A binder for this site on the restriction endonuclease had to cover a surface of mixed chemistry. Small valine and alanine side chains on a helix lay alongside a patch of phenylalanine, tyrosine and proline, with polar and charged groups among and around them. The problem was to bury the nonpolar surface without leaving those groups short of water or hydrogen-bond partners.

The target sequence was: MHKMTKATAIPQSVKVVVWARDNHQCVICGSPAGAPVAHVVRRSQGGKGIEQNIVTLCPLCHRLYDEGPLRDRERIYVRLVTHMKAFYPDWNREDMIYRKGAISC

The starting design, a helical minibinder of 94 residues, was: SLEEYLKLAREFLELLEKRQGLEFTEEQIEEAMKELREYIEKNPEALKSREGRKKPLIRFILQAARKAAKEKGKEFSSEALKKLLEFVHERISQ

All structures and binding changes described here were computed, and none was measured at the bench.

The binder met the target with its fourth and fifth helices. From helix 4, Lys55, Ile58 and Arg59 gathered around target Phe87, with Arg59 also reaching target Pro89, while Leu62 lay against target Arg21 and Tyr88. Along helix 5, Ser78 touched target Ser13, Leu81 covered target Val17, Lys82 lay across target Val16 and Ala20, and Leu85 met target Ala20 and Arg21. Further on, binder Glu86 hydrogen-bonded to target His24, and binder His89 to the backbone of target Ala20 while resting against target Asn23. Each mutant was made from, and compared with, the best binder so far, the incumbent.

The first mutant combined Ile58Met with Lys82Ile and ranked far worse than the starting design. Ile58 had rested on target Phe87, and Lys82 on target Val16 and Ala20. Both replacements were hydrophobic, so greasiness alone was apparently not enough, but the complex could not be modelled reliably and neither substitution could be singled out.

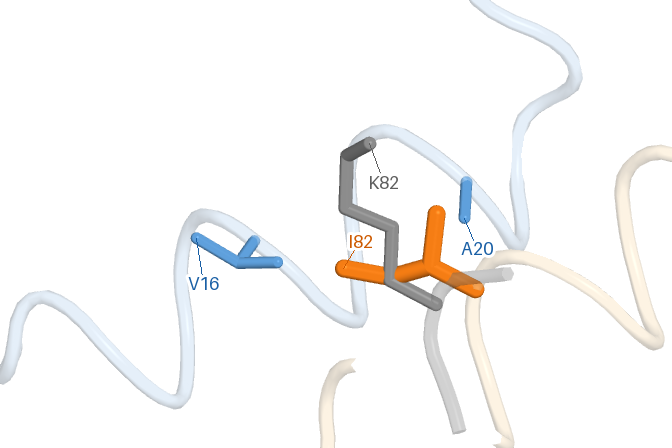
Lys82Ile is shown beside target Val16 and Ala20, with the old side chain in gray, the new one in orange and target residues in blue. The close-ups each come from a single predicted structure, whose polar contacts are dashed; the text goes by what most predictions agree on, which may be fewer bonds.

Ser78Lys with Leu81Gln was predicted to weaken binding greatly. The original helix 5 residues had touched target Ser13 and Val17, respectively. No trustworthy placement emerged for the mutant, although a polar amide would plausibly be a poorer cover for valine than leucine was.

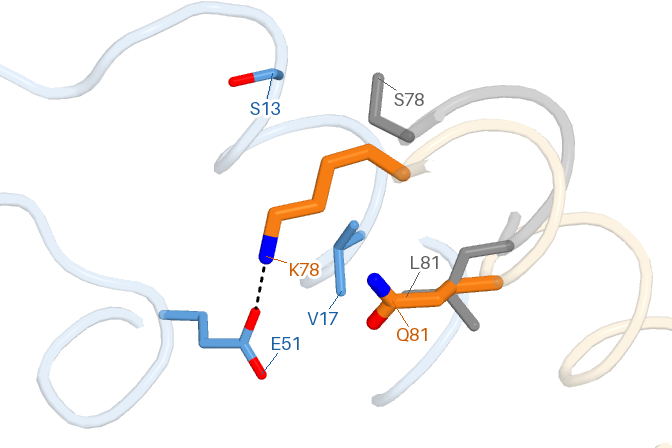
Ser78Lys and Leu81Gln are shown with target Ser13, Val17 and Glu51.

Pairing Ser78Ala with Lys82Val gave a mutant that ranked worse. It removed a hydroxyl next to target Ser13 and put a β-branched residue, generally less comfortable in a helix, where lysine had covered target Val16 and Ala20. Its docking was too uncertain to reveal which mattered.

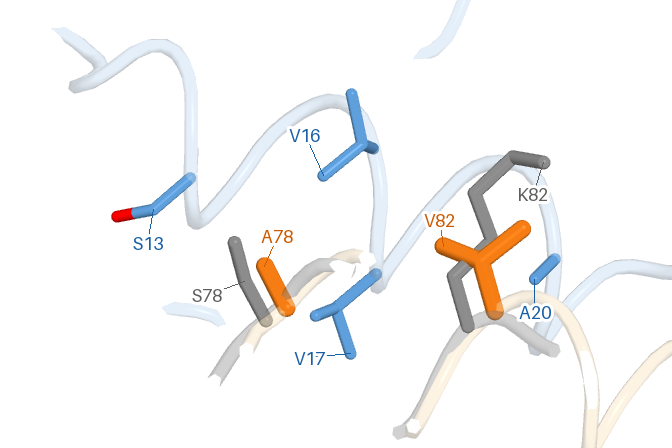
Lys82Val and Ser78Ala appear with target Ser13, Val16, Val17 and Ala20.

Glu75Lys, on its own, ranked far better and became the incumbent. This binder loop position made no lasting contact with the target as either glutamate or lysine, and elsewhere binder Leu85 lost its contact with target Arg21, so the contacts did not explain the gain. Reversing the charge may have improved longer-range electrostatics or settled the loop leading into helix 5.

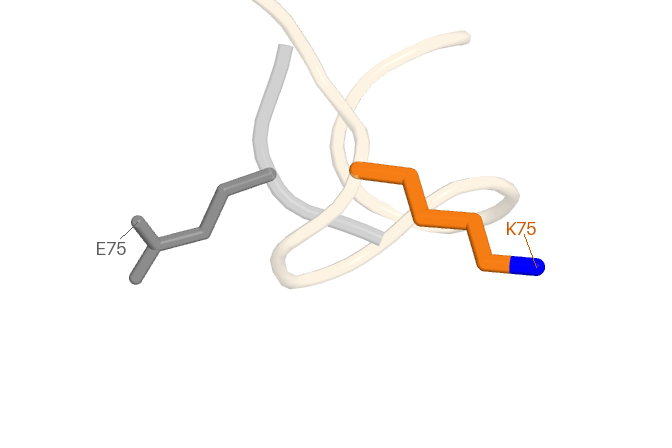
Glu75Lys is shown with the old binder laid onto the new pose and no target residue near enough to draw.

Adding Tyr39Phe and Leu81Lys to the Lys75 design was predicted to weaken binding sharply. Tyr39, in binder helix 2, had no persistent target contact, whereas Leu81 had covered target Val17. A charge against that valine seemed the likelier culprit, but the substitutions came together and gave no dependable binding geometry.

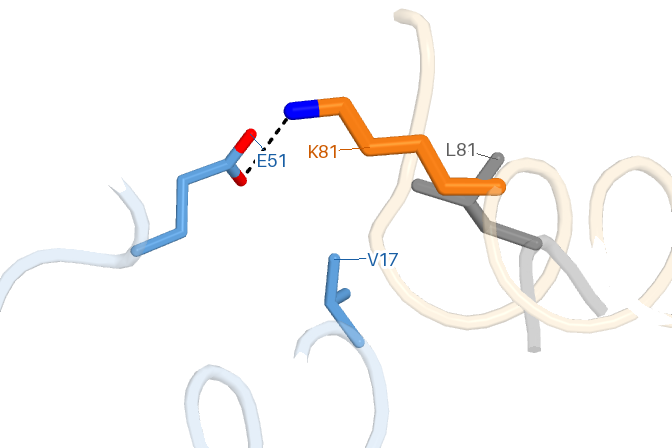
Leu81Lys is shown near target Val17 and Glu51.

The mutant carrying Lys67Arg and Lys82Ala ranked better, and both substitutions joined Lys75 in the incumbent. Position 67, on helix 4, had no steady partner on the target before or after. Ala82 kept the contact with target Val16 but no longer reached target Ala20; meanwhile binder Leu85 regained target Arg21, and binder Lys55 lost a contact with target Ala86. Alanine favors helices and might have let helix 5 sit more comfortably against the small target side chains, though its contribution could not be separated from that of Arg67.

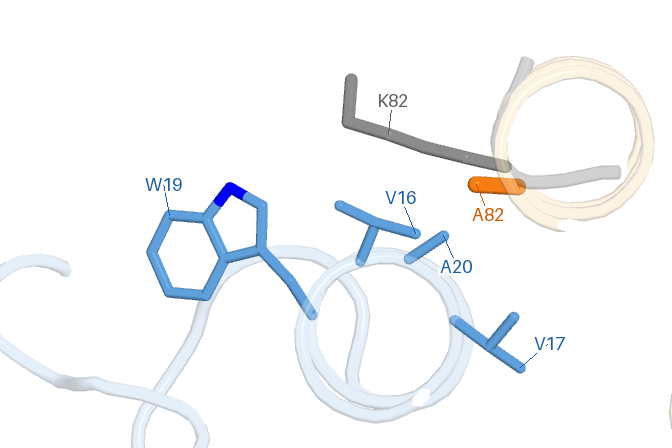
Lys82Ala is shown with target Val16, Val17, Trp19 and Ala20.

Leu81Lys together with His89Asn ranked far below this new incumbent. Lys81 still lay on target Val17 and added a salt bridge to target Glu51. His89 had been hydrogen-bonding to the backbone of target Ala20 and Arg21 and leaning on target Asn23; Asn89 kept only the Ala20 bond. New contacts appeared from binder Lys54, Gln63 and Ala82 to target Asn23, Pro89 and Val17, respectively. These gains apparently did not repay the lost histidine interactions, the cost of partly burying a lysine, or both.

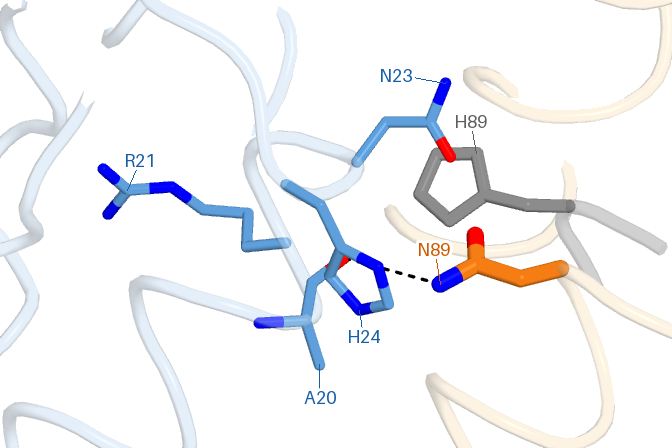
His89Asn is shown among target Ala20, Arg21, Asn23 and His24.

With Leu62Arg and Ser78Val, predicted binding was much weaker. Leu62 had nestled against target Arg21, Phe87 and Tyr88, whereas the arginine turned to target Val17 and formed a salt bridge with target Glu51. Val78 touched target Val16 as well as Ser13, and binder Lys55 recovered target Ala86, but binder Leu81 and Leu85 lost target Val17 and Arg21, respectively. The pattern suggested that well-fitted packing had been traded for a less valuable ion pair.

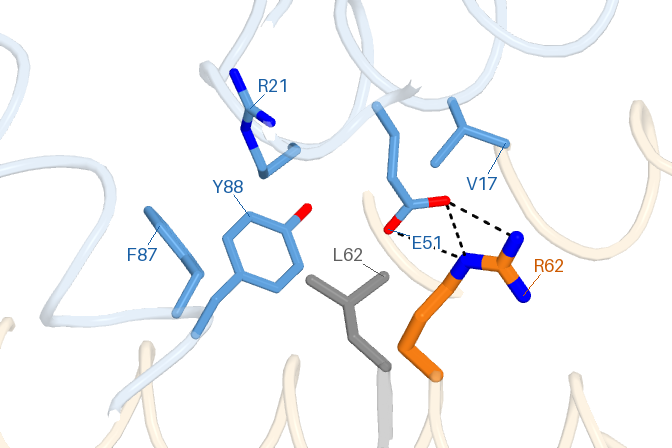
Leu62Arg appears with target Val17, Arg21, Glu51, Phe87 and Tyr88.

Arg59Tyr and Ser78Thr together ranked far worse. The tyrosine kept the arginine's contacts with target Phe87 and Pro89 and added target Tyr88, while Thr78 stayed on target Ser13. Binder Tyr39 and Lys55 picked up target Pro89 and Ala86, and binder Arg66 paired with target Glu51. Against that, binder Leu62, Ala82 and Glu86 lost their packing against target Tyr88, Val16 and Ala20, respectively. Perhaps the rigid ring shifted the seating of both helices, although the threonine could also have contributed.

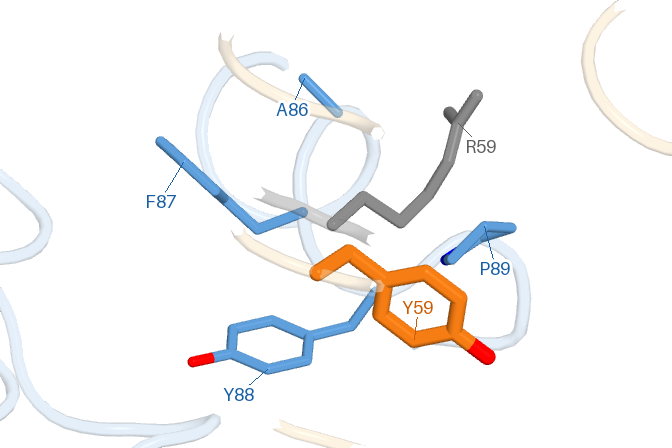
Arg59Tyr is shown beside target Ala86, Phe87, Tyr88 and Pro89.

The double substitution Leu62Ile and Leu85Ile was predicted to weaken binding severely. Ile62 gave up target Arg21, Phe87 and Tyr88 and only grazed target Val17 and Glu51, while Ile85 held target Ala20 but lost Arg21. Binder Leu81 also came off target Val17, though binder Lys55 gained target Ala86 and binder Arg66 bridged to target Glu51. Isoleucine matches leucine in size but branches closer to the backbone, which pointed to shape as the problem.

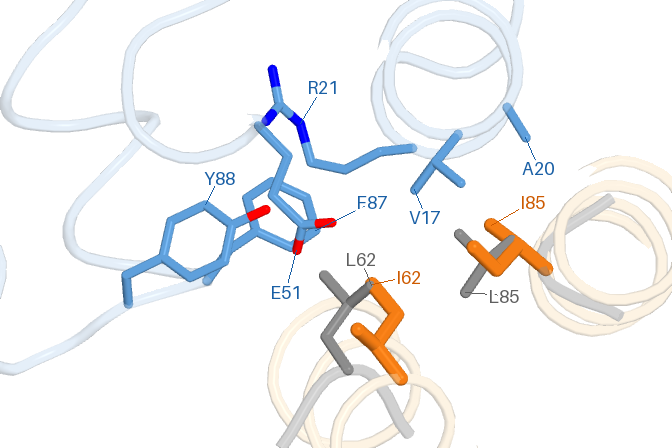
Leu62Ile and Leu85Ile are shown with target Val17, Ala20, Arg21, Glu51, Phe87 and Tyr88.

Leu62Ile alone also ranked far worse. Where leucine had fitted against target Arg21, Phe87 and Tyr88, isoleucine merely brushed Arg21, Glu51 and Tyr88. The salt bridge from binder Arg66 to target Glu51 appeared again without rescuing the design. Leucine's more distant fork probably let it reach the aromatic rings and the aliphatic stem of the target arginine together.

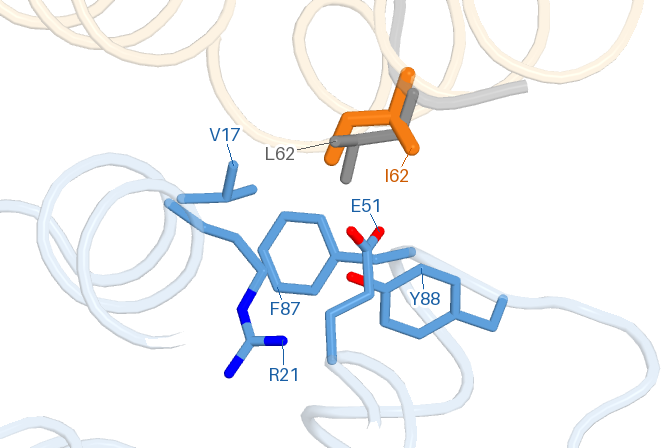
Leu62Ile is shown among target Val17, Arg21, Glu51, Phe87 and Tyr88.

Combining Ile58Tyr with Arg59Leu brought a large drop in predicted binding. Both original helix 4 residues had bordered target Phe87, and Arg59 had extended to target Pro89. The mutant could not be placed with confidence, so crowding by the tyrosine and the leucine's shorter reach remained conjectures.

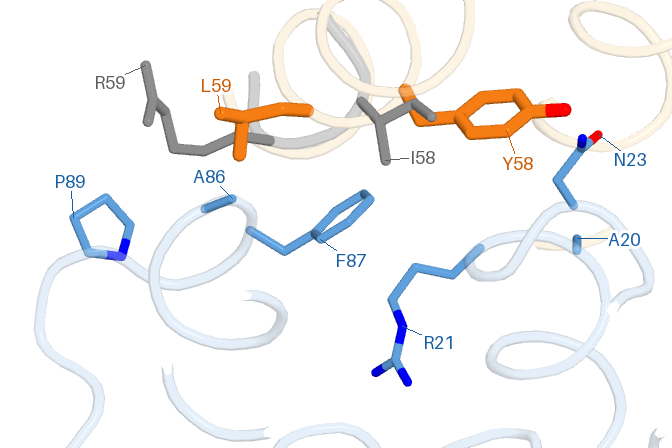
Arg59Leu and Ile58Tyr appear with target residues including Arg21, Ala86, Phe87 and Pro89.

Leu85Ile by itself ranked worse. The side chain retained target Ala20 but lost target Arg21, as it had in the double mutant. Branching near the backbone again seemed to cost reach, though the penalty was smaller than at binder position 62.

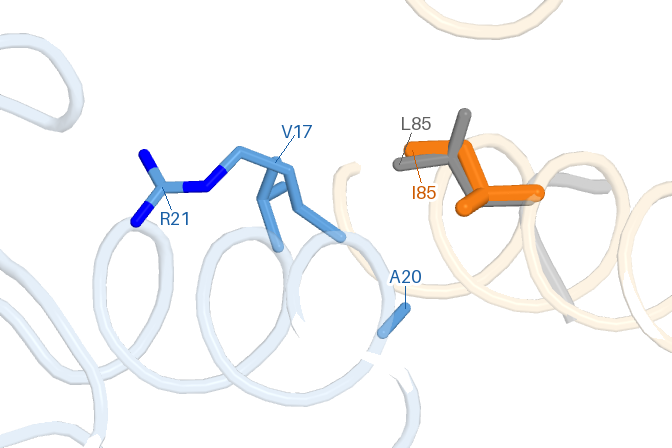
Leu85Ile is shown next to target Val17, Ala20 and Arg21.

A mutant with Lys55Trp and Ser78Asn fell far below the incumbent. Lys55 had lain against target Phe87 and Ser78 against target Ser13. A bulky indole may have been hard to accommodate in place of a flexible lysine, but without a credible model of the complex the cause stayed open.

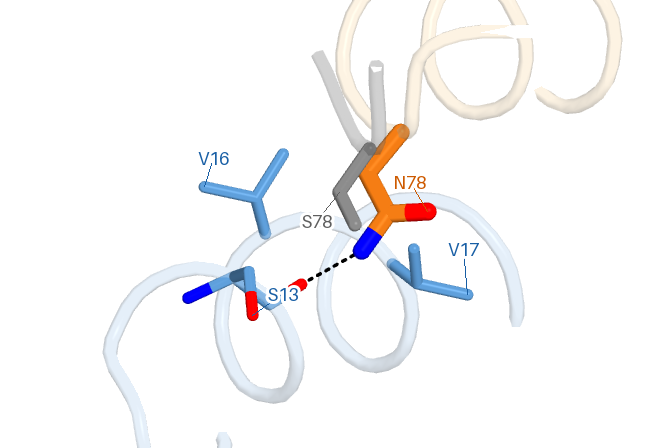
Ser78Asn is shown with target Ser13, Val16 and Val17.

As a single substitution, His89Asn was predicted to weaken binding. The asparagine hydrogen-bonded to target Asn23 but gave up the histidine's bonds to the backbone of target Ala20 and Arg21. In neither mutant that carried it did the shorter amide reproduce all the ring's contacts, suggesting that the reach and geometry of the imidazole mattered.

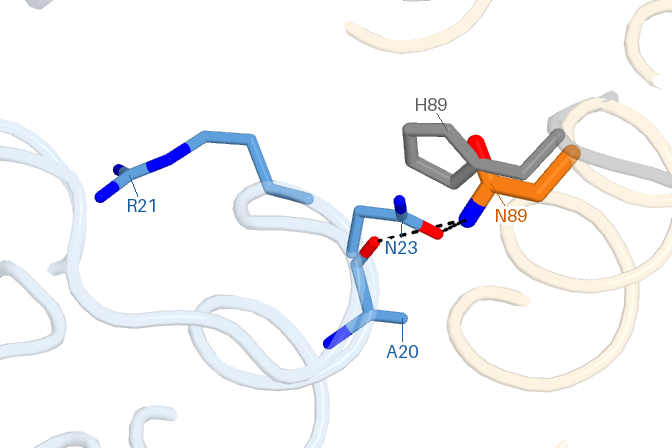
His89Asn appears beside target Ala20, Arg21 and Asn23.

Ser78Pro left the ranking essentially unchanged and was not carried forward. Proline touched target Ser13 just as serine had, so the hydroxyl appeared dispensable. Proline usually disrupts helices, but was probably tolerated because this position lay early in helix 5.

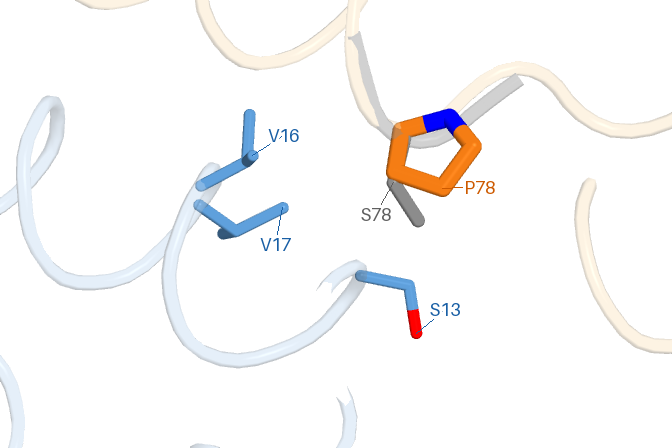
Ser78Pro is shown near target Ser13, Val16 and Val17.

Glu51Gln, in the binder's helix 4, ranked about level with the incumbent, which was retained. This residue, distinct from the target's own Glu51, had no stable contact with the target in either form. Removing a negative charge away from the interface was evidently not a general route to improvement.

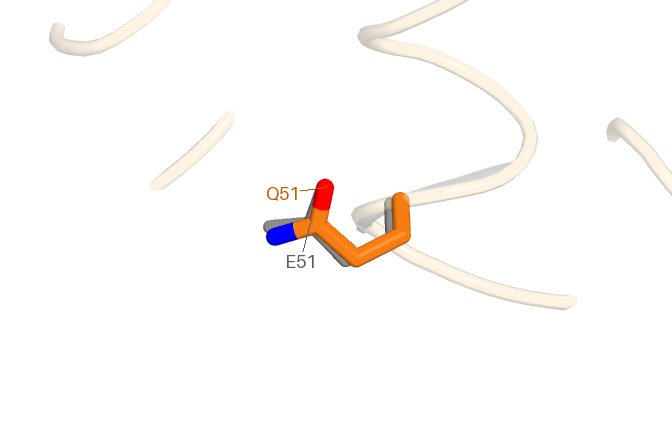
Binder Glu51Gln is shown with no target residue close enough to draw.

Ser78His with Leu85Trp ranked far worse. His78 kept its packing against target Ser13, added a hydrogen bond to it and reached target Val17. Trp85 retained target Ala20 and Arg21 and extended to target Phe87. Binder Leu62, however, lost target Tyr88, so the larger side chains may have won their own contacts at the expense of the overall fit.

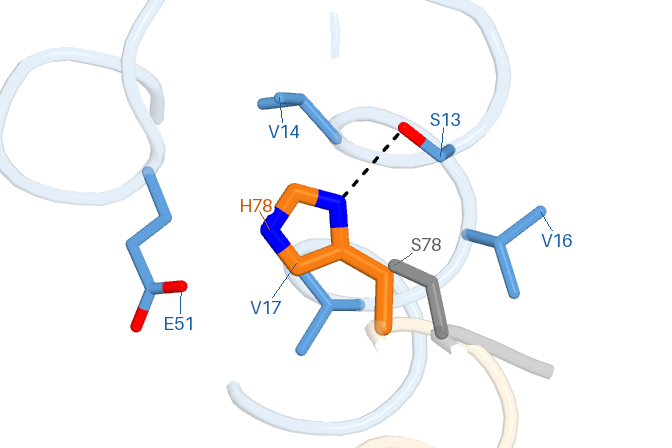
Ser78His is shown with target Ser13, Val14, Val16, Val17 and Glu51.

Arg59Lys plus His89Glu was predicted to weaken binding greatly. Arg59 had spanned target Phe87 and Pro89, and His89 had bonded to the target backbone at Ala20 and Arg21. No reliable arrangement was found for the mutant. A carboxylate cannot donate a hydrogen bond to a backbone carbonyl, which offered one explanation, but losing the flat guanidinium group near the target's rings could have mattered too.

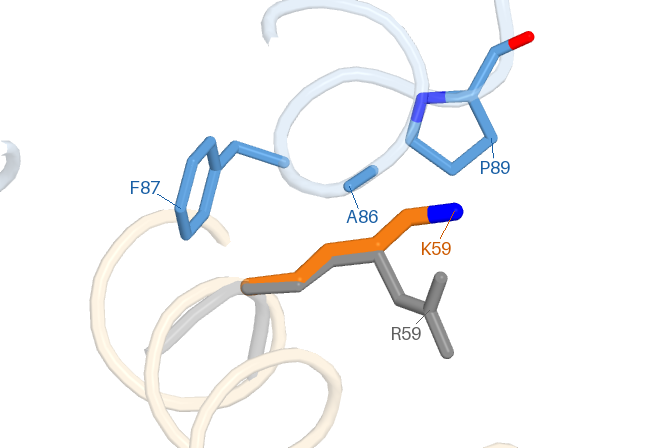
Arg59Lys is shown by target Ala86, Phe87 and Pro89, with the mutant laid onto the earlier design's pose.

The best design overall carried Lys67Arg, Glu75Lys and Lys82Ala. It ranked far better than the start, and its interface was predicted with confidence.

Its sequence was: SLEEYLKLAREFLELLEKRQGLEFTEEQIEEAMKELREYIEKNPEALKSREGRKKPLIRFILQAARRAAKEKGKKFSSEALAKLLEFVHERISQ

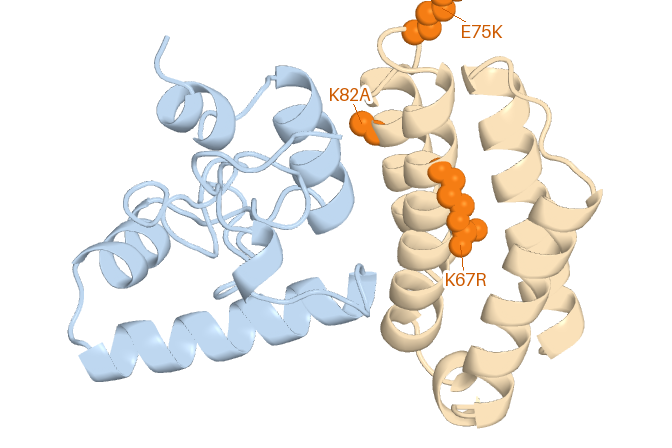
The whole final complex is shown with the target in pale blue, the binder in pale orange and the Lys67Arg, Glu75Lys and Lys82Ala side chains as orange spheres.

For this target, the predictions favored a closely fitted nonpolar center with hydrogen bonds at its edge. Single substitutions gave the firmest evidence: leucine at binder position 62 against target Arg21, Phe87 and Tyr88, leucine at 85 against target Ala20 and Arg21, and histidine at 89 to reach the target backbone. Paired substitutions supported, less directly, keeping binder Leu81 on target Val17 and binder Lys55, Ile58 and Arg59 around target Phe87. Binder Glu86 bonded to target His24 but was never varied. Compact residues suited the remaining helix 5 contacts, with serine or proline at 78 and alanine at 82, the latter tested only alongside Arg67. Lysine was strongly favored at loop position 75 despite lacking a steady contact.

The predictions argued against isoleucine in place of binder Leu62 or Leu85, and disfavored mutants with polar or charged residues at 62 or 81, or with large aromatics added to the interface. Extra contacts, including salt bridges to target Glu51, did not make up for disturbing the existing fit.